# Nanobody designs against GTP cyclohydrolase 1 type 2

The target is GTP cyclohydrolase 1 type 2 from Gammaproteobacteria.

Target sequence, possibly a single domain of the protein: MEFKLEIYAPASEVIAIRDALNSAGAGVVGNYDSVISIVKISGFWRPNSKAQPVTGSKGEINFGEEVRIDVRCKKERVQAALDAVRAVHPYEEPAINILPLYNHEFN

Starting nanobody, numbered sequentially along the chain: QVQLVESGGGLVQPGGSLRLSCAASRSLSSFYATGWYRQAPGKERESVASHNRNSGPKYADSVKGRFTISRDNAKNTVYLQMNSLKPEDTAVYYCTTELGFGHGASWGQGTQVTVSS

Predicted structure:
Amino acid sequence: MEFKLEIYAPASEVIAIRDALNSAGAGVVGNYDSVISIVKISGFWRPNSKAQPVTGSKGEINFGEEVRIDVRCKKERVQAALDAVRAVHPYEEPAINILPLYNHEFN
Amino acid sequence: QVQLVESGGGLVQPGGSLRLSCAASRSLSSFYATGWYRQAPGKERESVASHNRNSGPKYADSVKGRFTISRDNAKNTVYLQMNSLKPEDTAVYYCTTELGFGHGASWGQGTQVTVSS
Repeated sequence: MEFKLEIYAPASEVIAIRDALNSAGAGVVGNYDSVISIVKISGFWRPNSKAQPVTGSKGEINFGEEVRIDVRCKKERVQAALDAVRAVHPYEEPAINILPLYNHEFN
Repeated sequence: QVQLVESGGGLVQPGGSLRLSCAASRSLSSFYATGWYRQAPGKERESVASHNRNSGPKYADSVKGRFTISRDNAKNTVYLQMNSLKPEDTAVYYCTTELGFGHGASWGQGTQVTVSS
């Protein structure tokens, strides 16, 4: 059974995350390794009253860009892939979606 | 994880200059914002200088014209050039970075700046 991992990160971190995923056996498709897809993301966030934003303004809506890195991973490699990504990821709690794939059930 | 290491603090006479450095463990392009805060004894931390991707540098009124924030992307380093230093600039200076998308800010350990005769 395979999974899709969706890893959100700054675009500058893509190569480090690709290599971490590959070291854990994620992104192997047939005779190819290091197979990832990159999706550009734009988004908003607003610091609450307890945040200390670097720009000094609480309550302002911020806008920014990052990427979503998509990778296929066999079930037995998923935990190793997550651990490897978290070891290199700049975020303490990166957003990572873990989605089961049912492609094997259909031809 | 982001690591930030400040350097360049020290003792300086009034009217003197210092340049603070903050080496980041990540590319500066990974951050939505970078900046400097300071905290004098018995006072709250205050923003001194900051920069984000959407706007140019911002400075506290008390340092405008004397302090300049800058960066060297090749070295992953943020700078604070402090000129015409005054005794009221005495504080621990902290480098800060904000990742964006709700992932908060990282802080260095701080570097002491003391302005006295």

All structures and binding effects described here were computed, and none was measured.

## The binder's CDR loops

Design 1 made the swap F101K in CDR3 of the starting nanobody, and predicted binding was reduced. An aromatic ring gave way to a flexible, positively charged side chain. Neither version could be placed on the target with confidence, so the loss could not be traced to a contact. The starting sequence remained the running best.

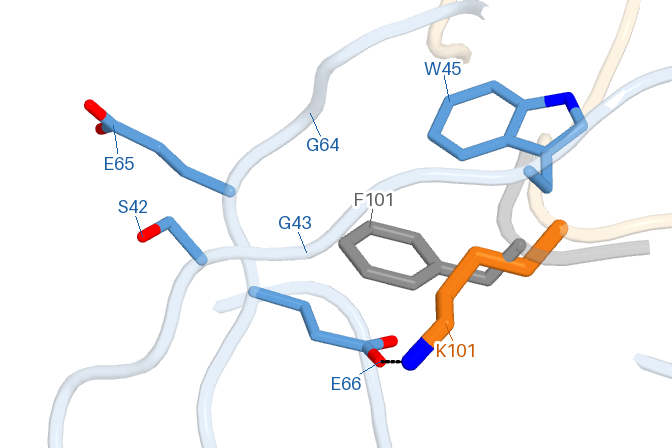
The F101K swap beside target residues G43, W45, G64 and E66, with the old side chain in gray, the new one in orange and the target's residues in blue. These views use one predicted model apiece and draw its polar contacts as dashes; the text follows the consensus of the predictions, so the two can differ.

Design 2 combined N52Y in CDR2 with F101W in CDR3, and predicted affinity fell. Both swaps added aromatic bulk, which needs room at an interface. The binding geometry was still uncertain, and the effects of the two could not be separated. Neither was kept.

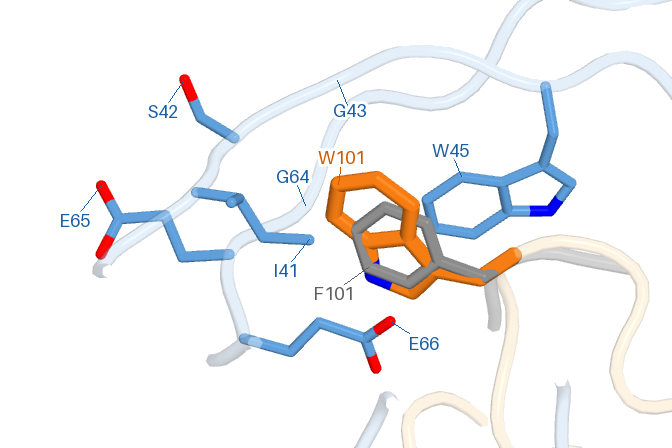
The F101W swap with target residues I41, G43, W45 and E66.

The CDR1 swap A33L, in design 3, was computed to be unfavorable. Leucine offers more hydrophobic surface than alanine but takes up more space. Without a reliable model of the complex, crowding was only a possible explanation, and alanine stayed.

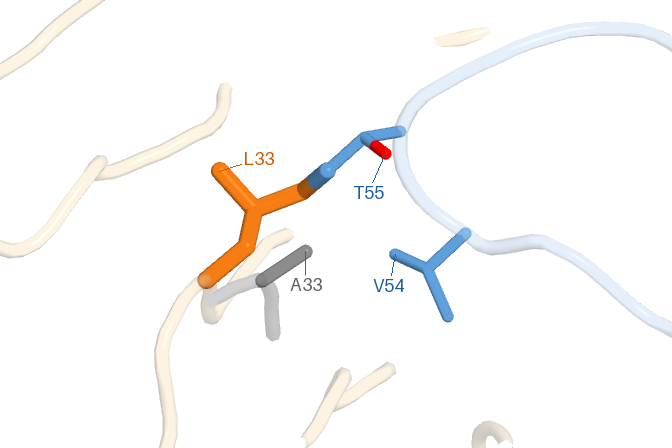
The A33L swap with target residues V54 and T55.

With R26D in CDR1 and F101H in CDR3, design 4 had reduced predicted binding. The first swap reversed a charge, and the second put a smaller, more polar ring in place of phenylalanine. No dependable contacts were available to implicate either one, and both were dropped.

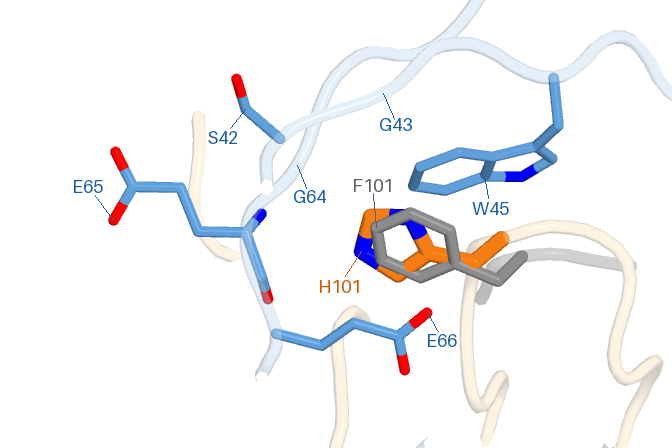
The F101H swap with target residues G43, W45, G64 and E66.

Predicted affinity fell in design 5, which carried H103I in CDR3. Isoleucine removed the hydrogen-bonding capacity of the histidine side chain, but the binder's position was too uncertain to show whether that mattered. Histidine was retained.

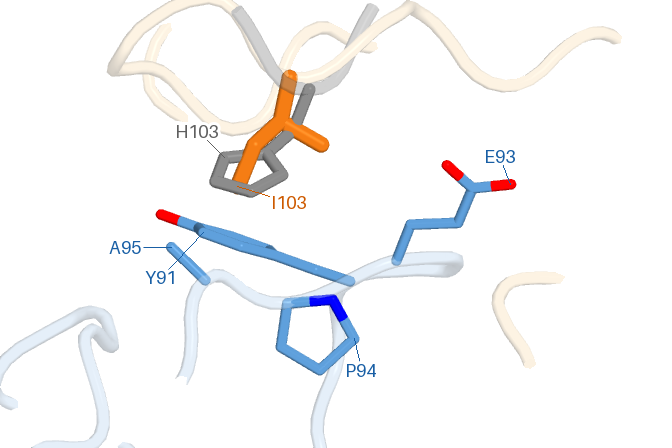
The H103I swap with target residues Y91, E93, P94 and A95.

Design 6 introduced S30A in CDR1 and left predicted binding essentially unchanged. The swap removed only a hydroxyl group. Because the binding geometry remained unresolved, this said little about what the serine might do in a settled interface. The starting sequence was still the running best.

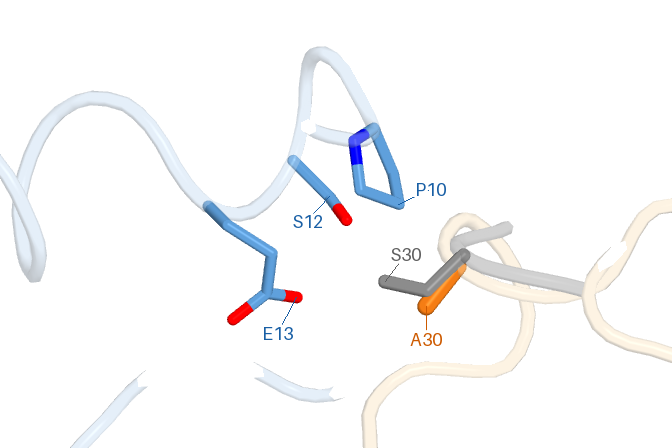
The S30A swap with target residues P10, S12 and E13.

## CDR3 and positions in CDR1

In design 7, the CDR3 swap G100P improved predicted binding. The glycine version had lacked a reliable placement, whereas the proline was modelled against the target's W45 and Y91. Proline restricts the backbone much more than glycine does, and its ring stacks well on aromatic side chains. A stiffer loop, the new ring contacts or both may therefore have helped. This design became the running best.

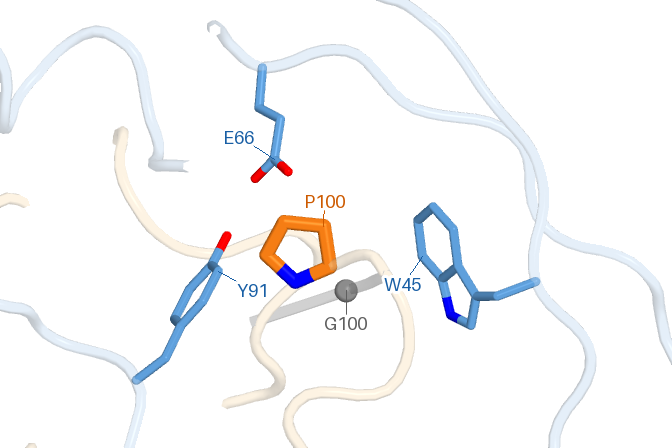
The G100P swap with target residues W45, E66 and Y91.

Design 8 added L99F and H103R, both in CDR3, and predicted affinity rose sharply. The binder's L99 and H103 had each rested against the target's Y91 alone. F99 kept that contact and extended to the target's P10 and P90, a patch of rings well suited to a flat aromatic side chain. R103 lay against the target's Y8, E66 and Y91 and formed a salt bridge with E66.

Elsewhere, the binder's S47 gained a hydrogen bond to the backbone of target V54, and its K58 bonded to target S57 and the T55 backbone. The binder's R53 lost its bond to the backbone of target E65, while its E98 and P100 moved off target P53 and Y91, respectively. This comparison could not divide the credit between the swaps, and both entered the running best.

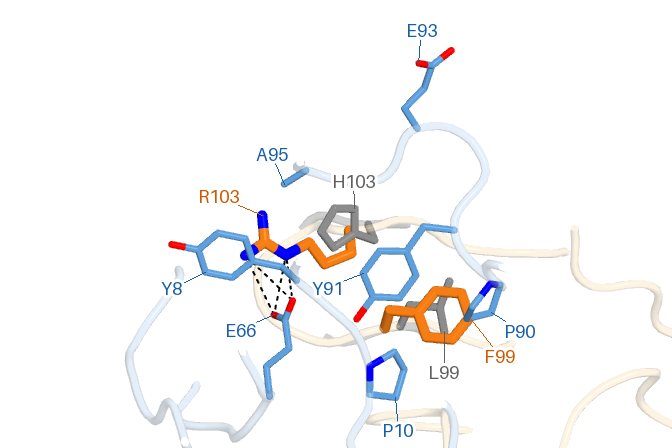
The L99F and H103R swaps with target residues Y8, P10, E66, P90 and Y91.

T34M, at the end of CDR1 in design 9, made no appreciable difference to predicted binding. Threonine and methionine each only grazed the target's V54, so the longer side chain apparently found no useful new surface. The swap was not carried forward.

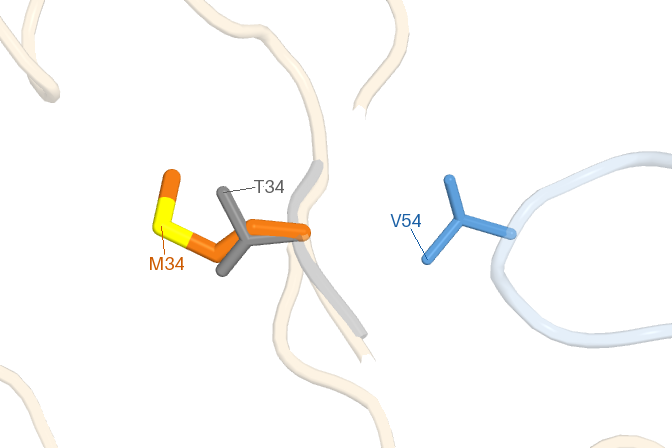
The T34M swap with target residue V54.

The CDR3 swap R103K in design 10 was computed to be unfavorable. Lysine preserved the salt bridge with the target's E66 and the contact with Y91, but lacked the close packing that arginine had made with Y8 and E66. Positive charge alone thus seemed insufficient. The broad, flat guanidinium group of arginine probably fitted this partly aromatic site better, and R103 stayed.

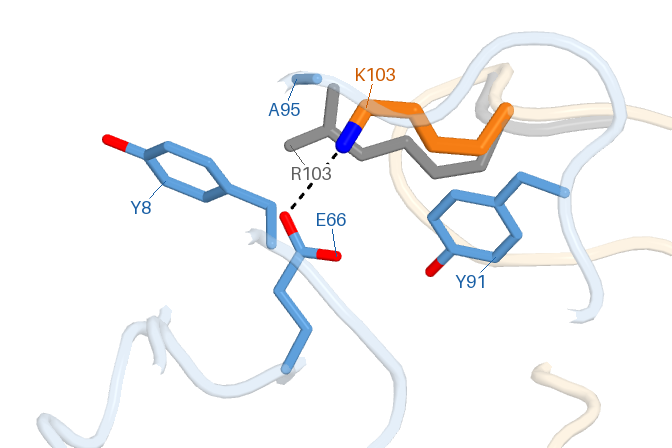
The R103K swap with target residues Y8, E66, Y91 and A95.

Design 11 placed S29R in CDR1, and predicted affinity held about level. Like serine, arginine made only glancing contact with the target's S12, and its charge found no partner. Design 8 remained the running best.

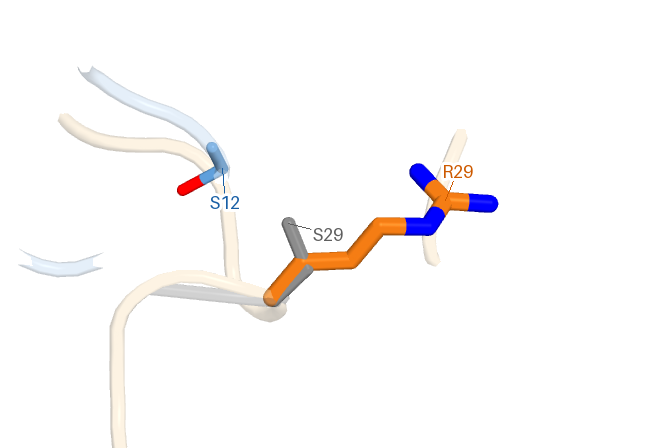
The S29R swap with target residue S12.

## CDR1, CDR2 and the target's P53–T55 loop

Design 12 paired A33W in CDR1 with N54M in CDR2, and predicted binding was greatly reduced. The binder's A33 had sat against target V54, whereas the much larger tryptophan met target P53 instead. The binder's N54 had hydrogen-bonded to the backbone of target F63, and methionine replaced that bond with nonpolar contact to the same residue.

The binder's R26 also lost a hydrogen bond to the backbone of target H89, and its S30 lost those to target S12 and E13. New contacts from the binder's V2 to target P90, and from its Y37 to target P53, evidently did not compensate. The pattern suggested that the binder had shifted, although neither swap could be singled out as the cause. Both were discarded.

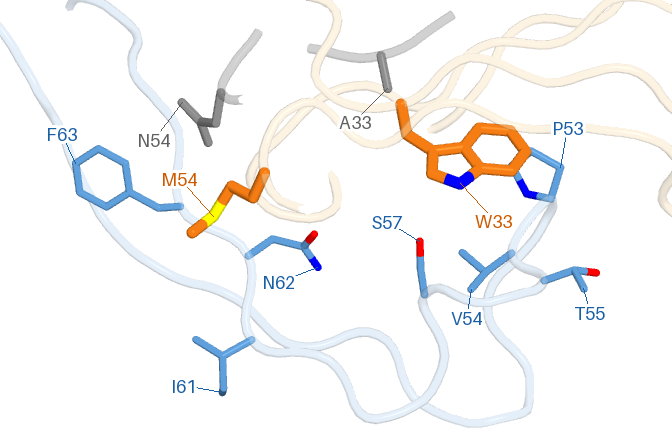
The A33W and N54M swaps with target residues P53, V54, T55 and F63.

N52V in CDR2, the swap in design 13, was computed to be favorable. Asparagine and valine both made only marginal contact with the target's T55. The binder also gave up the hydrogen bonds from N54 to the target's F63 backbone and from K58 to its T55 backbone, along with the close packing of R103 against target E66, though that salt bridge survived. The contacts did not explain the gain, and an effect of the compact, branched valine on the shape of CDR2 was only a possibility. This design became the running best.

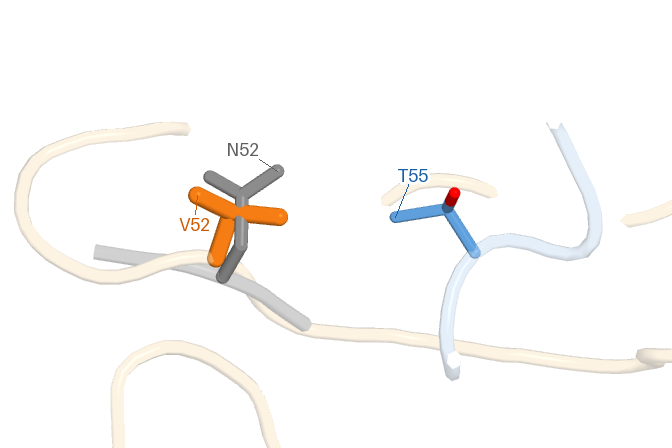
The N52V swap with target residue T55.

## CDR3, CDR1 and the surface around target P90 and W45

Design 14 restored leucine in CDR3 with F99L, and predicted affinity fell steeply. Phenylalanine had covered the target's P10, P90 and Y91, but leucine reached only Y91. The binder's R26 also lost its salt bridge with target E13 and its hydrogen bond to the V88 backbone, and its S30 lost the bond to target S12. The binder's Y37 gained a contact with target Q52.

This single swap showed that F99 mattered in its own right in the predictions. Its ring probably both filled the proline-lined patch and helped hold CDR1 against its polar partners. Phenylalanine was kept.

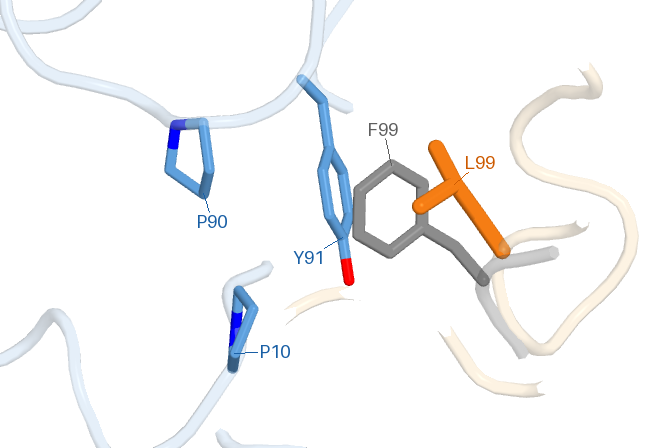
The F99L swap with target residues P10, P90 and Y91.

In design 15, R26I in CDR1 and T96Y at the base of CDR3 were together computed to be strongly unfavorable. R26 had formed a salt bridge with the target's E13, bonded to the V88 backbone and lain against P90. Isoleucine, shorter and uncharged, only brushed E13 and P90. Tyrosine kept the contact that T96 had made with target V54 and added one with T55.

The binder's A33 slid from target V54 to T55, and its Y37 switched its backbone hydrogen bond from target P53 to V54. Its Y32 gained a bond to target N62, while its S30 lost one to target E13. Removal of the arginine's polar interactions was a plausible cause, but the bulky tyrosine could also have displaced the binder. Neither swap was retained.

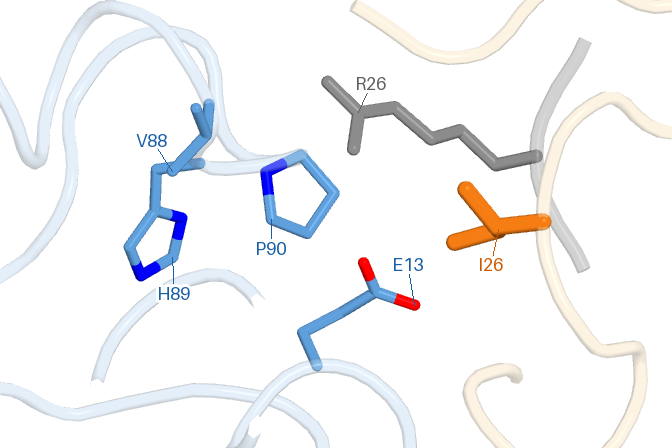
The R26I swap with target residues E13, V88, H89 and P90.

Predicted binding was much reduced by G102I, the CDR3 swap in design 16. Glycine had scarcely reached the target's W45, whereas isoleucine pressed against it, so the added contact did not account for the result. Glycine can adopt backbone angles that a branched residue cannot, and the loop may have needed that freedom or simply lacked space. G102 stayed.

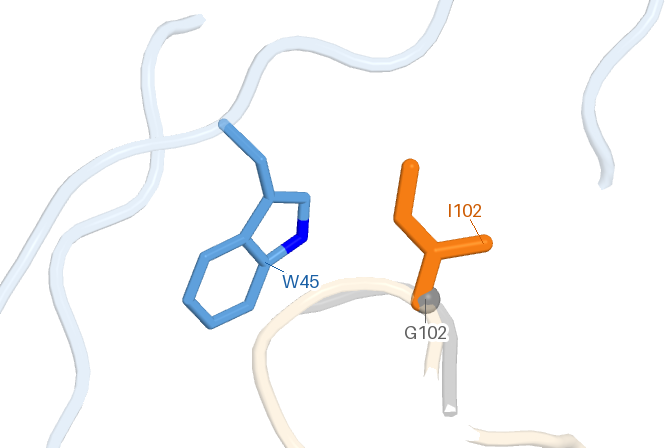
The G102I swap with target residue W45.

Design 17 carried Y32R in CDR1, and predicted affinity fell. Tyrosine had rested on the target's W45 and G64. Arginine kept the W45 contact, left G64 and hydrogen-bonded to target T55 and the F63 backbone.

Along the target's V54–T55 segment, the binder's Y37, V52 and E98 gained interactions, while its S47 lost its hydrogen bonds to the backbone and its A33 lost contact with V54. The new polar bonds apparently did not make up for this rearrangement and for the loss of an aromatic ring over the flat glycine surface. Tyrosine was retained.

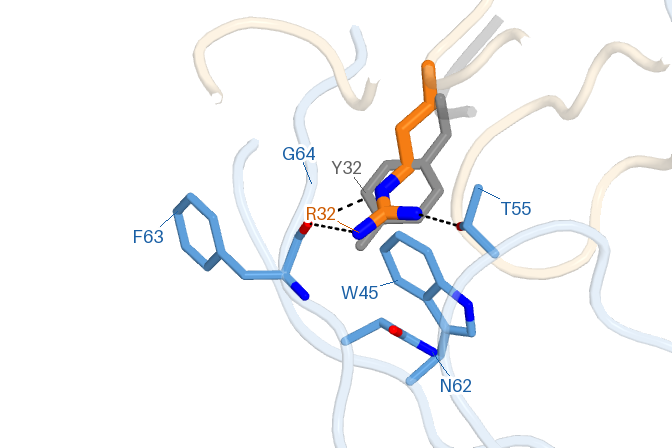
The Y32R swap with target residues W45, T55, F63 and G64.

The CDR3 swap F99M in design 18 was computed to be unfavorable. Like leucine, methionine met the target's Y91 but missed P10 and P90, and renewed packing of the binder's R103 against target E66 did not offset this. The predicted loss was smaller than with leucine, and no loss of CDR1 hydrogen bonds was noted. Both results suggested that the site preferred a broad aromatic ring to an aliphatic chain. Design 13 remained the running best.

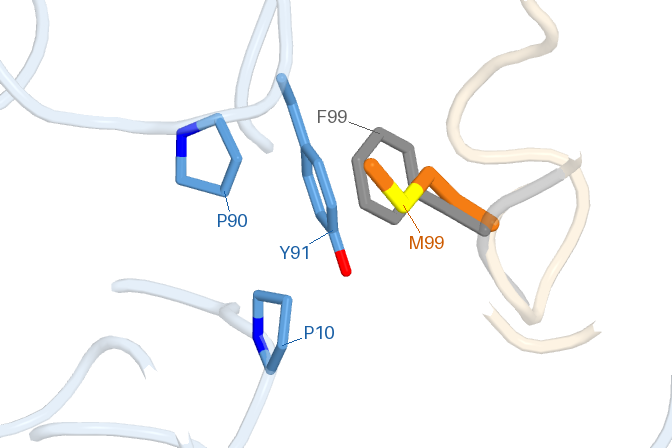
The F99M swap with target residues P10, P90 and Y91.

## The interface as a whole

The best design overall was design 13, which carried N52V, L99F, G100P and H103R. Its predicted binding was greatly improved over that of the starting nanobody, and its interface was modelled with moderate confidence.

Final nanobody sequence: QVQLVESGGGLVQPGGSLRLSCAASRSLSSFYATGWYRQAPGKERESVASHVRNSGPKYADSVKGRFTISRDNAKNTVYLQMNSLKPEDTAVYYCTTEFPFGRGASWGQGTQVTVSS

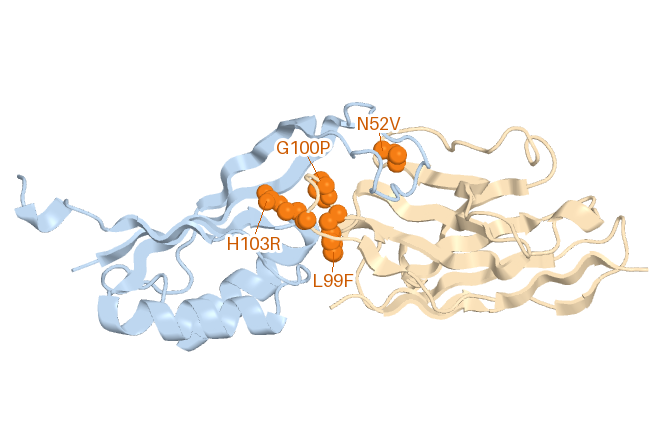
The final complex, with the target in pale blue, the binder in pale orange and the side chains that differ from the start as orange spheres.

The predictions favored a CDR3 that presented rings to the target's aromatic and proline residues. They supported phenylalanine at binder position 99 against target P10, P90 and Y91, and proline at 100 against W45. Arginine was preferred to lysine at 103, beside target E66 and Y91, and glycine to isoleucine at 102. The binder's F101 covered target G43, W45, G64 and E66, although its replacements were tried only before the binding geometry had settled.

In CDR1, the predictions favored tyrosine at 32 over target W45 and G64. The binder's R26 and S30 supplied polar partners for target S12, E13 and the V88 backbone, but their value in the final interface was not isolated. The target's P53–S57 loop was held by packing from the binder's A33, S50 and T96 and by hydrogen bonds from its Y37, S47, E98 and K58. Valine was favored at binder position 52, for reasons the contacts left unclear.

The predictions argued against aliphatic residues at 99 and, less directly, against bulk at 33 or 96 and removal of the positive charge at 26. Longer side chains at 29 and 34 brought no computed benefit, and extra contacts at 32 and 102 did not translate into higher predicted affinity.